The target is the N-terminal portion of an L-threonine dehydrogenase from Bacilli. The site of interest is a short beta strand, together with the loop leading into it and helical surfaces on either side.

Target sequence: MHKVMVTGCLGQIGSELVTQLRAQNGVDSVIATDIRRPDHNETVESGPFEVLDVTDYDRMLKIATDYQVDTLIHLAALLSAVAEERP

The starting binder is an antibody Fv: VH: QVQLVQSGAEVKKPGSSVKVSCKASGGSSSNQYIGWVRQAPGQGLEWVGSVDPSDGTTNYARKFQGRVTITADKSSNIAYMELTSLRFEDTAVYYCARIHVIKIYTPGGEYLYRLPVWGQGTTVTVSS VL: QSALTQPPSASGSPGQSVTISCTGTYNDIGDYNYISWYQQHAGKVPKLMIFEDSRRPSGVPDRFSGSKSGNTASLTVSGLQAEDEADYYCSSFLVDQQKFVFGGGTKLTVL

Computed backbone of the complex, before any changes:
């Protein structure tokens, strides 16, 4: 079973993706992350969620490893000109 | 933190055999080889061998050829290492290990993170 | 014995930097294989400090850095502290053979 992490999950693309993946594979199959935590939000409340500033690389890797993630969909990179370590 | 759980410590006599288990938790990975590494007291780390759970293909270090059998049960995600004709110098901590692969999709492309993950170790003591 | 060659010992004073080398053949290190570094205190299990040549796992201080050039990998420990006194092992994951090879270890002493 795949375990997926999505950064930027409160954006338009991210929220739709998280909803679809949780519906298809179960709520526990997706770890949703965003820099914000709104009070009442379906994406936040429907399954696992972590507050994450993606510039905090150590925390991003820790979340991915603690949840045994095999797939990271890094949508927060769309909003930042930060280059990844690898090409 | 530890994604691989190994069977408990063993005390064995010379000439006997030991079989250590390693259960992998969680999902699929593109690199599913289960490897075994040992460390004798006061010594360095030493490769023993590996198995590919998908087809049972093994690769054994020359030092252990003929004495080691490494198997995997992909339905249970358990790998086993059996070492026969035990000697005093086989006293060691035995670790299973694999590469945990994270596939990262970004707007700029995709790439992989390949994280080595080890079991907690199984102490095997060979004494008379 | 060891596929990878490390100096048997290294030392430095608190606050200094120490670099530990790890050398092998092109087939053992080279461009396509993944170097990792492990720290092992006496009587403890090895701890992963560096993977994929230069990446730090969560919880490893940034004063630990790794690099690879040609057939040599390096671990640099900057701002040396007493707790850094340990054995350090390099390892290469050989992609084509799906196996680990190891250096013989370096005992780091903090003076």
């Amino acid at each position: 079973m795949h375990k997926v992490m999505v950064t930027g999950c409160l954006g338009q693309i991210g929220s739709e993706l998280v909803t679809q993946l949780r519906a298809q594979n179960g709520v526990d199959s997706v770890i949703a992350t965003d820099i914000r935590r709104p009070d009442h939000n379906e994406t936040v409340e429907s399954g696992p969620f972590e507050v994450l500033d993606v510039t905090d690389y150590d925390r991003m890797l820790k979340i991915a490893t603690d949840y045994q993630v095999d797939t990271l969909i890094h949508l927060a990179a769309l909003l930042s000109a930060v280059a990844e370590e690898r090409p | 933190q530890v994604q691989l759980v190994q069977s408990g410590a063993e005390v064995k006599k010379p000439g006997s055999s030991v079989k250590v288990s390693c259960k992998a938790s969680g999902g699929s990975s593109s690199n599913q080889y289960i490897g075994w590494v040992r460390q004798a007291p006061g010594q360095g780390l030493e490769w023993v061998g590996s198995v590919d759970p998908s087809d049972g293909t093994t690769n054994y270090a020359r030092k252990f050829q003929g004495r080691v059998t490494i198997t995997a049960d992909k339905s249970s995600n358990i790998a086993y290492m059996e070492l026969t004709s035990l000697r005093f110098e086989d006293t060691a901590v035995y670790y299973c290990a694999r590469i945990h692969v994270i596939k990262i999709y970004t707007p700029g492309g995709e790439y992989l993170y390949r994280l080595p993950v080890w079991g907690q170790g199984t102490t095997v003591t060979v004494s008379s | 014995q060891s596929a990878l060659t490390q100096p048997p010992s290294a030392s430095g004073s608190p606050g200094q930097s120490v670099t530990i080398s790890c050398t092998g053949t092109y087939n053992d290190i080279g461009d396509y294989n993944y170097i990792s570094w492990y720290q092992q205190h006496a009587g403890k299990v090895p701890k992963l400090m560096i993977f994929e040549d230069s990446r730090r796992p969560s919880g490893v201080p940034d004063r630990f850095s790794g690099s690879k050039s040609g057939n040599t990998a390096s671990l640099t420990v900057s701002g040396l502290q007493a707790e850094d006194e340990a054995d350090y092992y390099c390892s290469s994951f050989l992609v084509d053979q799906q196996k680990f090879v190891f250096g013989g270890g370096t005992k780091l002493t903090v003076l």

All structures and outcomes here are computed, so each verdict reflects a prediction rather than an experiment. Numbering runs sequentially along each chain, not by an antibody scheme. Binder residues are marked heavy-chain or light-chain, and all others belong to the target.

At the start, heavy-chain Lys103 and Tyr105 in CDR-H3 form backbone hydrogen bonds with the target's Asp70, Leu72 and His74, much as neighboring strands pair in a sheet. The light chain rests against the helix carrying Leu61 and Lys62. Each step is compared with the current lead, the best design so far.

Step 1 makes heavy-chain I104P and P107F, replacing an isoleucine that touches Leu72 and a proline against Ala77 and Leu78. Predicted affinity falls sharply, and no reliable pose emerges. A proline amid the paired stretch may distort its backbone, though the bulky phenylalanine could also contribute.

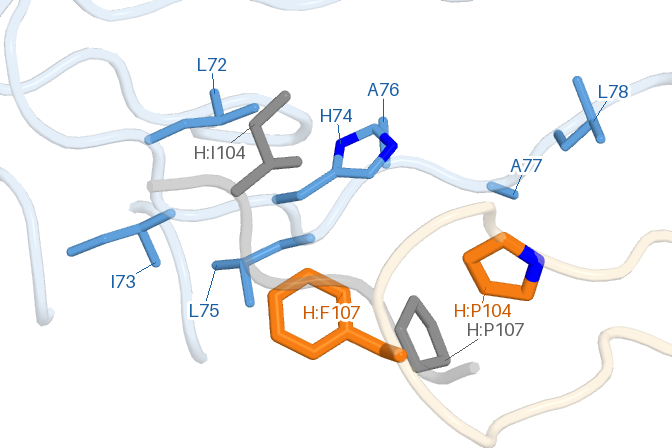
Heavy-chain I104P and P107F near Leu72, Ala77 and Leu78, with old side chains gray, new ones orange and target residues blue. In every panel, a dashed line is a polar contact in that particular model; a bond that most other predictions lack is treated as absent in the text.

Step 2 pairs heavy-chain Y111V, at a position without steady contact, with light-chain S58T, where serine touches Lys62. The pair is computed to be unfavorable. The binder's placement becomes uncertain, and the contacts offer no clear explanation.

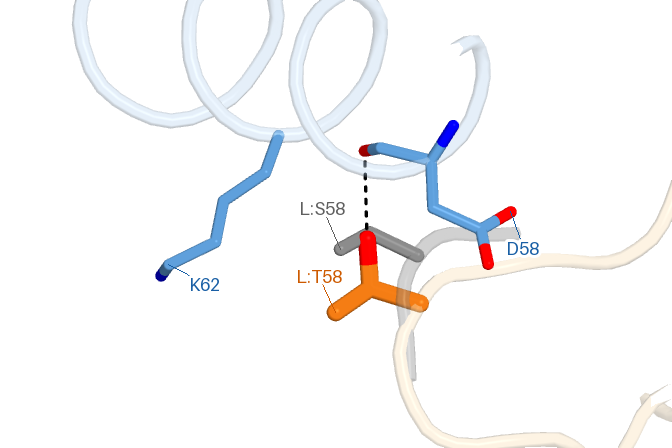
Light-chain S58T beside the target's Asp58 and Lys62.

Step 3 combines heavy-chain G27W and I102N with light-chain R56V. The isoleucine rests on Val69, while the glycine and arginine only graze Met1 and Leu61, respectively. Predicted affinity falls steeply, leaving no dependable pose. Putting a polar amide against nonpolar Val69 is one possible cost.

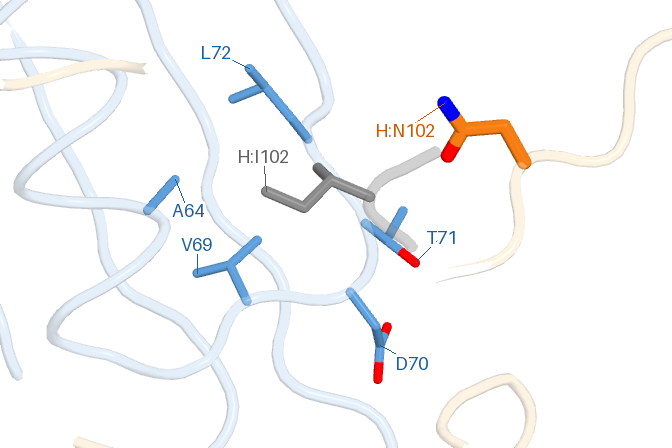
Heavy-chain I102N overlaid on the earlier pose, near Ala64, Val69 and Leu72.

In step 4, heavy-chain I102L and I104H replace the isoleucines against Val69 and Leu72. This is computed to be strongly unfavorable, and the new contacts cannot be assigned. Beta-branched residues such as isoleucine suit extended strands, so losing both may loosen the pairing.

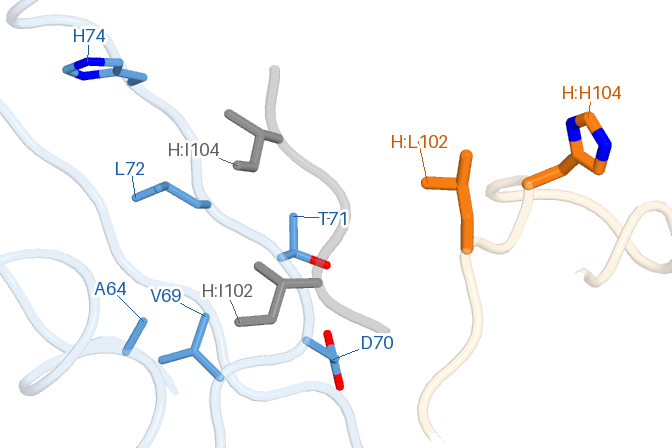
Heavy-chain I102L and I104H overlaid on the earlier pose, near Val69 and Leu72.

Step 5 brings heavy-chain K103E and Y113R. The lysine pairs its backbone with Asp70 and Leu72, and the tyrosine hydrogen-bonds to Tyr57 and touches Leu61. Predicted affinity falls a long way, with no settled pose. Glutamate might repel Asp70, and arginine may substitute poorly for aromatic packing.

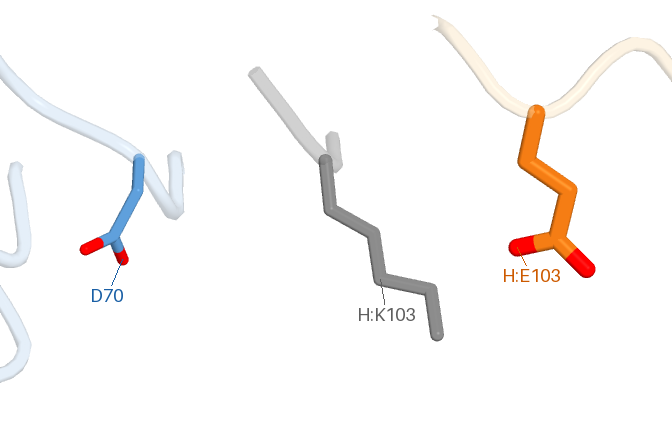
Heavy-chain K103E overlaid on the earlier pose, beside Asp70.

Step 6 makes heavy-chain K103N, P107L and Y111I, changing that same lysine, the proline against Ala77 and Leu78, and a tyrosine with no steady partner. The trio is computed to be very unfavorable. No trustworthy pose results, perhaps because CDR-H3 holds its shape less well.

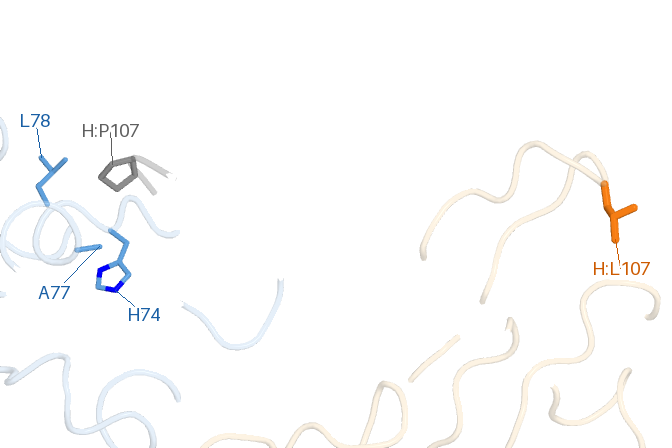
Heavy-chain P107L overlaid on the earlier pose, near His74, Ala77 and Leu78.

Step 7 tries heavy-chain G27A, I104R and Y105M. The glycine brushes Met1, the isoleucine meets Leu72, and the tyrosine lies against Thr71 and Ile73. Predicted affinity falls heavily and the pose is uncertain, plausibly because two adjacent packing side chains along the strand are replaced.

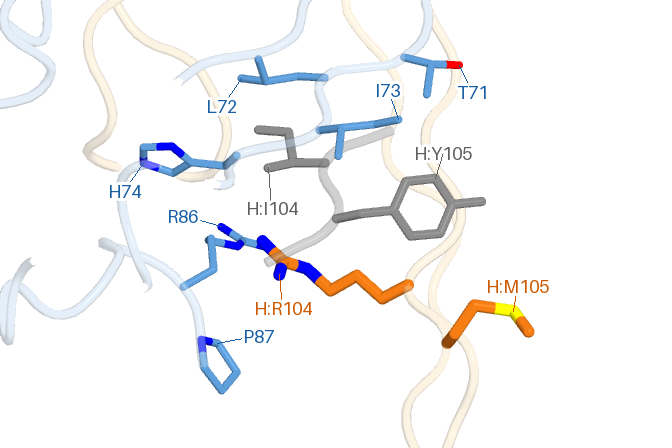
Heavy-chain I104R and Y105M overlaid on the earlier pose, along Thr71 to His74.

Step 8 introduces heavy-chain I104V, P107L and L115K. The first two positions contact Leu72 and the Ala77–Leu78 patch, and the third skims Thr65. The result is computed to be strongly unfavorable, without a reliable pose. Valine is a mild swap, but its effect cannot be separated from the lost proline or added charge.

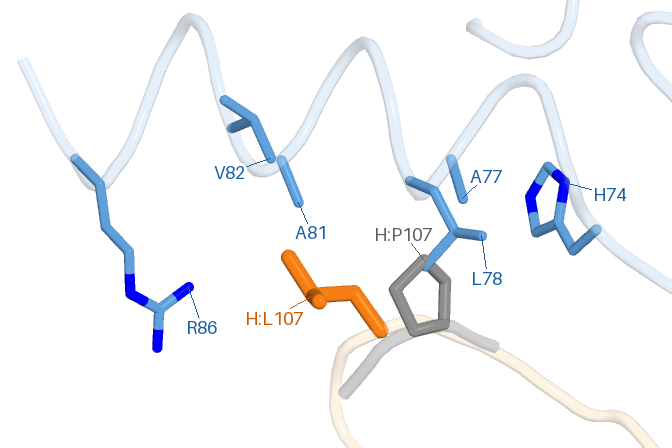
Heavy-chain P107L near Ala77, Leu78 and Ala81.

Step 9 combines heavy-chain H100R and T106S with light-chain R55F. The histidine touches Gln68 and hydrogen-bonds to the Val69 backbone, the threonine rests on His74, and the arginine just reaches Tyr57. Predicted affinity rises sharply, and all three substitutions enter the current lead.

Light-chain Phe55 now lies against Asp58, Leu61 and Lys62. Heavy-chain Arg100 hydrogen-bonds to the Gln68 backbone, and heavy-chain Ser106 keeps the His74 contact. The pose also shifts: heavy-chain Pro107 reaches Ala81, light-chain Phe51 meets Thr65, and light-chain Glu52 hydrogen-bonds to Tyr57. In exchange, heavy-chain Ile102 and Tyr113 lose their packing against Val69 and Leu61. A phenyl ring should suit Leu61 and the hydrocarbon stem of Lys62, but no single substitution can be given the credit.

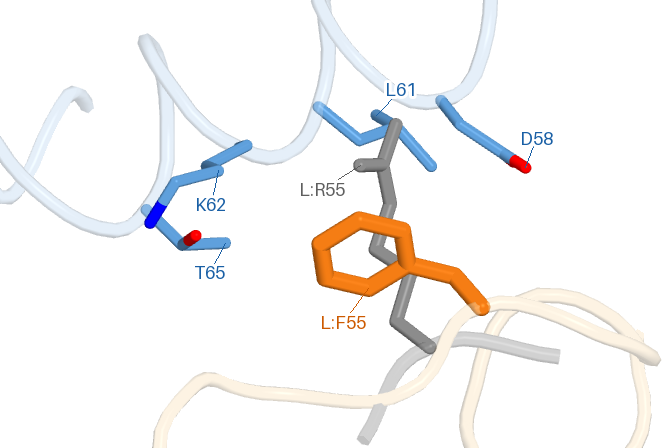
Light-chain R55F near Asp58, Leu61 and Lys62, with the old binder overlaid on the new pose.

Step 10 makes heavy-chain S106N, against His74, and light-chain S58E, where serine now hydrogen-bonds to Lys62 and Asp66. Predicted affinity falls. The asparagine still touches His74, but the glutamate sits close to Asp66, making charge repulsion a likely cause.

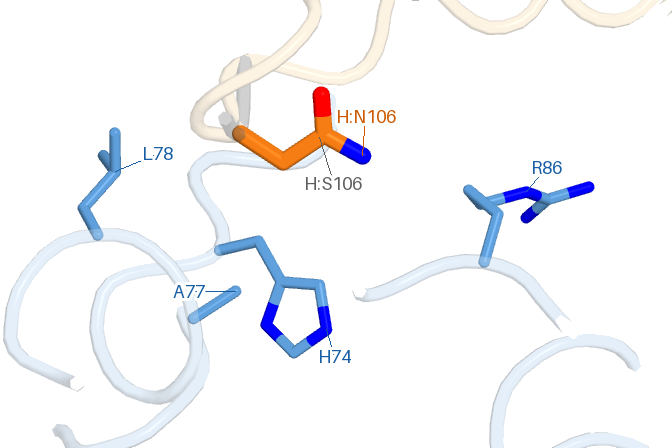
Heavy-chain S106N near His74, Ala77 and Leu78.

Step 11 pairs heavy-chain P107D with light-chain F55Y. The proline contacts Ala77, Leu78 and Ala81, and the phenylalanine covers Asp58, Leu61 and Lys62. The pair is computed to be very unfavorable. Tyrosine keeps the ring's contacts and adds hydrogen bonds to Thr65 and the Lys62 backbone, while light-chain Ser58 loses its bond to Lys62. Aspartate only grazes Leu78, suggesting that a charge is a poor match for this nonpolar patch.

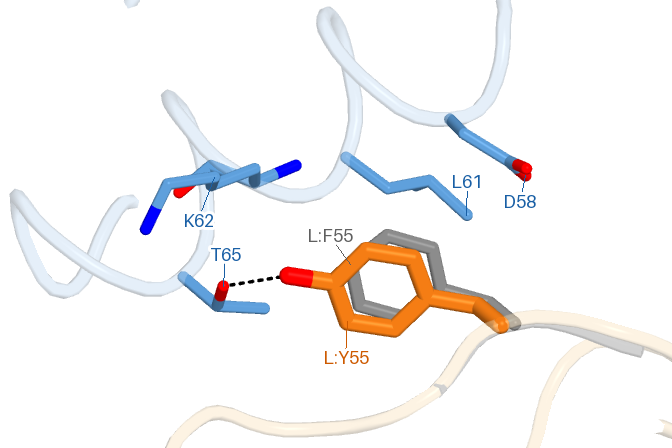
Light-chain F55Y beside Asp58, Leu61, Lys62 and Thr65.

In step 12, heavy-chain R100Y and Y105L replace the arginine bonded to Gln68 and the tyrosine against Thr71 and Ile73. Predicted affinity falls steeply, and placement is unreliable. Leucine may cover the strand less well than a flat ring, and the arginine's bond may be missed too.

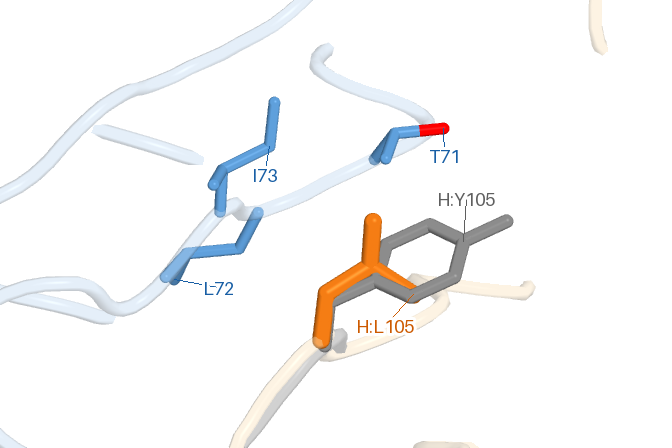
Heavy-chain Y105L beside Thr71, Leu72 and Ile73.

Step 13 makes heavy-chain R100Y, K103G and P107D, at positions that respectively bond to Gln68, pair with the strand and touch the patch around Leu78. This is computed to be highly unfavorable, with no dependable pose. Glycine could slacken the strand, while aspartate again brings charge to a nonpolar surface.

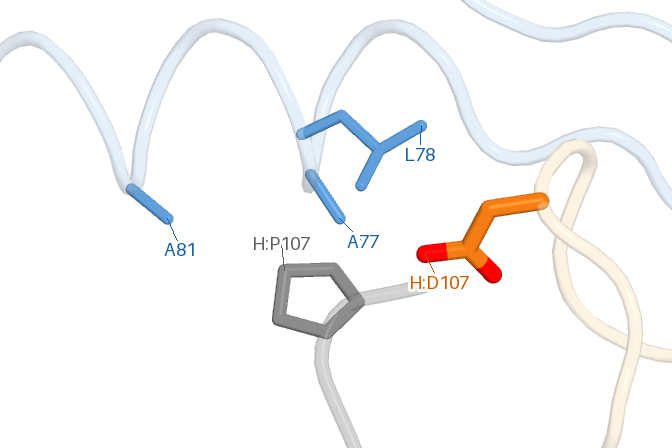
Heavy-chain P107D overlaid on the earlier pose, near Ala77, Leu78 and Ala81.

Step 14 changes both residues that pair with the target's backbone, through heavy-chain K103R and Y105N. Predicted affinity falls greatly, and the contacts are unresolved. Arginine preserves the charge, so lost aromatic packing is the more tempting explanation, though it is not isolated.

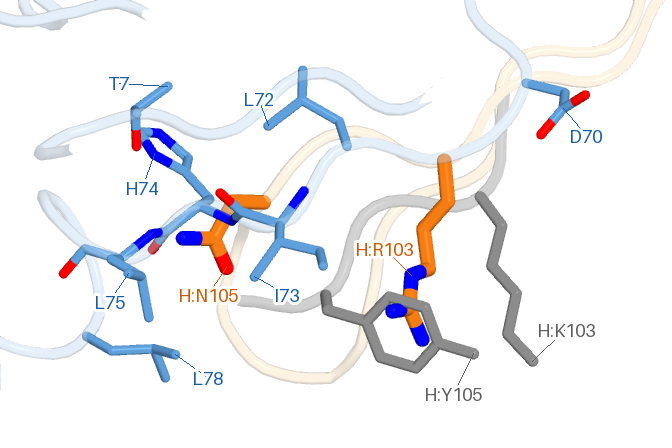
Heavy-chain K103R and Y105N overlaid on the earlier pose, near Asp70, Leu72 and Ile73.

Step 15 tries heavy-chain V101A, I104K and S106K. The valine brushes Val69 and Asp70, the isoleucine meets Leu72, and the serine touches His74. The set is computed to be strongly unfavorable and yields no clear pose. Two lysines may be costly to bury along the strand.

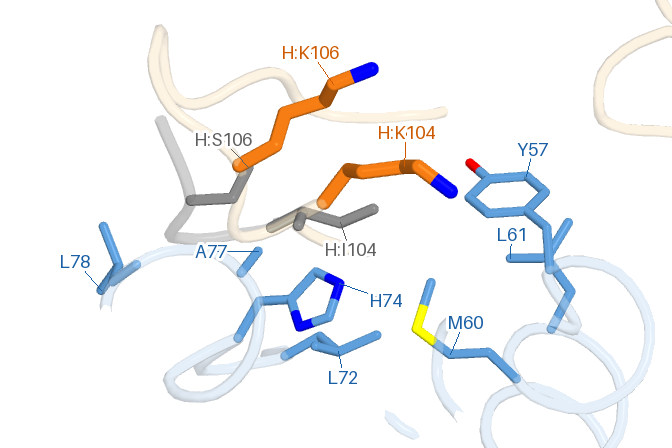
Heavy-chain I104K and S106K overlaid on the earlier pose, near Leu61, Leu72 and His74.

Step 16 makes heavy-chain E110R and L112I. Both old residues lightly touch Tyr57, and the leucine also skims Leu61. Predicted affinity rises, and both substitutions join the current lead. The arginine hydrogen-bonds to Tyr57, while the isoleucine's contacts remain faint. The new bond is a plausible reason, although the two changes are only tested together.

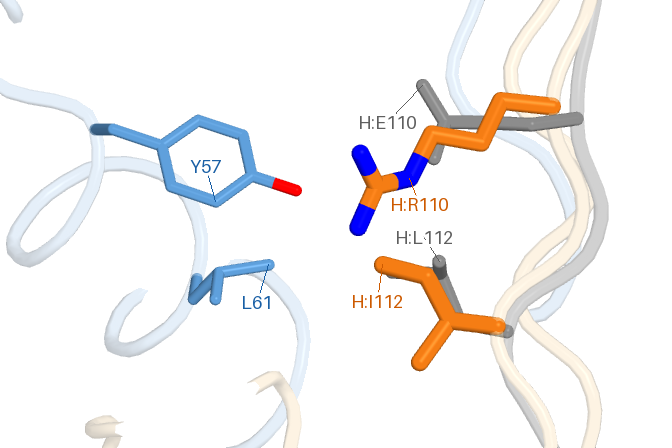
Heavy-chain E110R and L112I near Tyr57 and Leu61.

Step 17 introduces heavy-chain I102H and R110Y. The isoleucine sits loosely among Ala64, Thr65, Val69, Asp70 and Leu72, and the arginine bonds to Tyr57. Predicted affinity falls sharply, with no reliable pose. Histidine may fit this partly nonpolar space badly, and the Tyr57 bond may be lost.

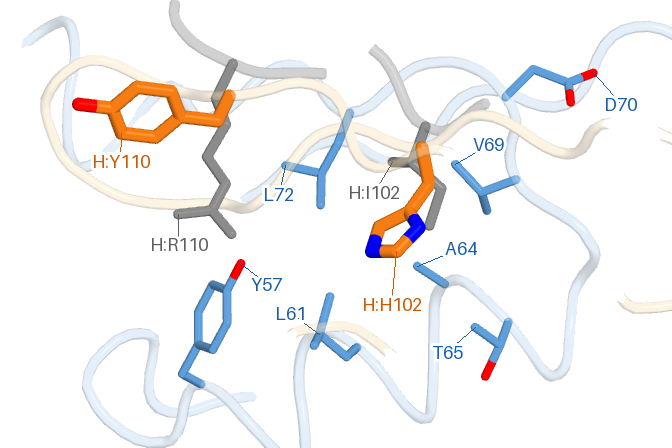
Heavy-chain I102H and R110Y overlaid on the earlier pose, near Tyr57, Val69 and Leu72.

Step 18 combines heavy-chain I102Q and I104L with light-chain S58L. These replace the same loosely seated isoleucine, the isoleucine against Leu72, and the serine bonded to Asp66. The combination is computed to be very unfavorable, and the pose is uncertain. Lost beta branching may matter, and a leucine side chain cannot hydrogen-bond to Asp66.

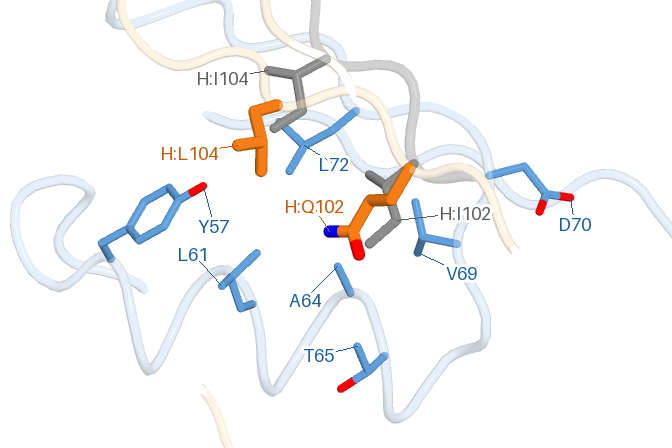
Heavy-chain I102Q and I104L overlaid on the earlier pose, near Ala64, Val69 and Leu72.

The best design overall comes from step 16, carrying heavy-chain H100R, T106S, E110R and L112I plus light-chain R55F. Its predicted affinity is far above that of the start, and its interface is modelled with confidence.

Final sequence: VH: QVQLVQSGAEVKKPGSSVKVSCKASGGSSSNQYIGWVRQAPGQGLEWVGSVDPSDGTTNYARKFQGRVTITADKSSNIAYMELTSLRFEDTAVYYCARIRVIKIYSPGGRYIYRLPVWGQGTTVTVSS VL: QSALTQPPSASGSPGQSVTISCTGTYNDIGDYNYISWYQQHAGKVPKLMIFEDSFRPSGVPDRFSGSKSGNTASLTVSGLQAEDEADYYCSSFLVDQQKFVFGGGTKLTVL

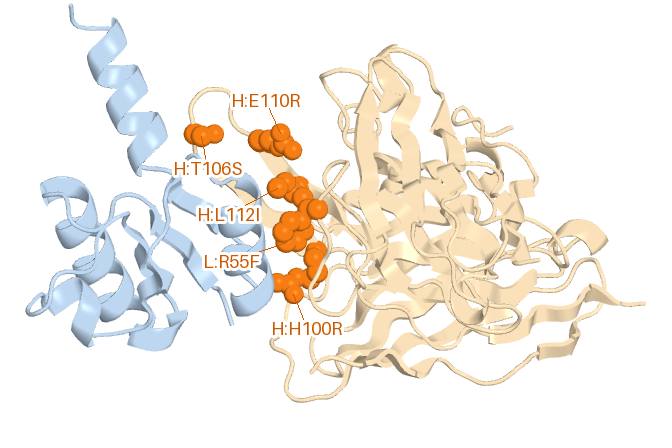
The final complex, with the target pale blue, the binder pale orange and side chains that differ from the start as orange spheres.

The predictions favor a binder whose CDR-H3 pairs with the target's backbone from Asp70 to His74. Heavy-chain Lys103 and Tyr105 supply those bonds, with branched heavy-chain Ile104 against Leu72 and the tyrosine against Thr71 and Ile73. Small heavy-chain Ser106 fits beside His74, and compact, nonpolar heavy-chain Pro107 covers Ala77, Leu78 and Ala81.

Around that core, they favor long hydrogen-bond donors: heavy-chain Arg100 bonds to the Gln68 backbone and forms a salt bridge with Asp70, while heavy-chain Arg110 reaches Tyr57. Along the helix, light-chain Phe51 and Phe55 provide aromatic packing, and light-chain Glu52 and Ser58 offer polar partners to Tyr57 and Asp66.

The predictions argue against acidic side chains beside Asp66 or on the Leu78 patch. Every variant that alters heavy-chain positions 102 to 105 or 107 also has far lower predicted affinity. Those substitutions always come with others, so their individual costs are unknown, but the safest reading is to preserve that core and seek new contacts around its edges.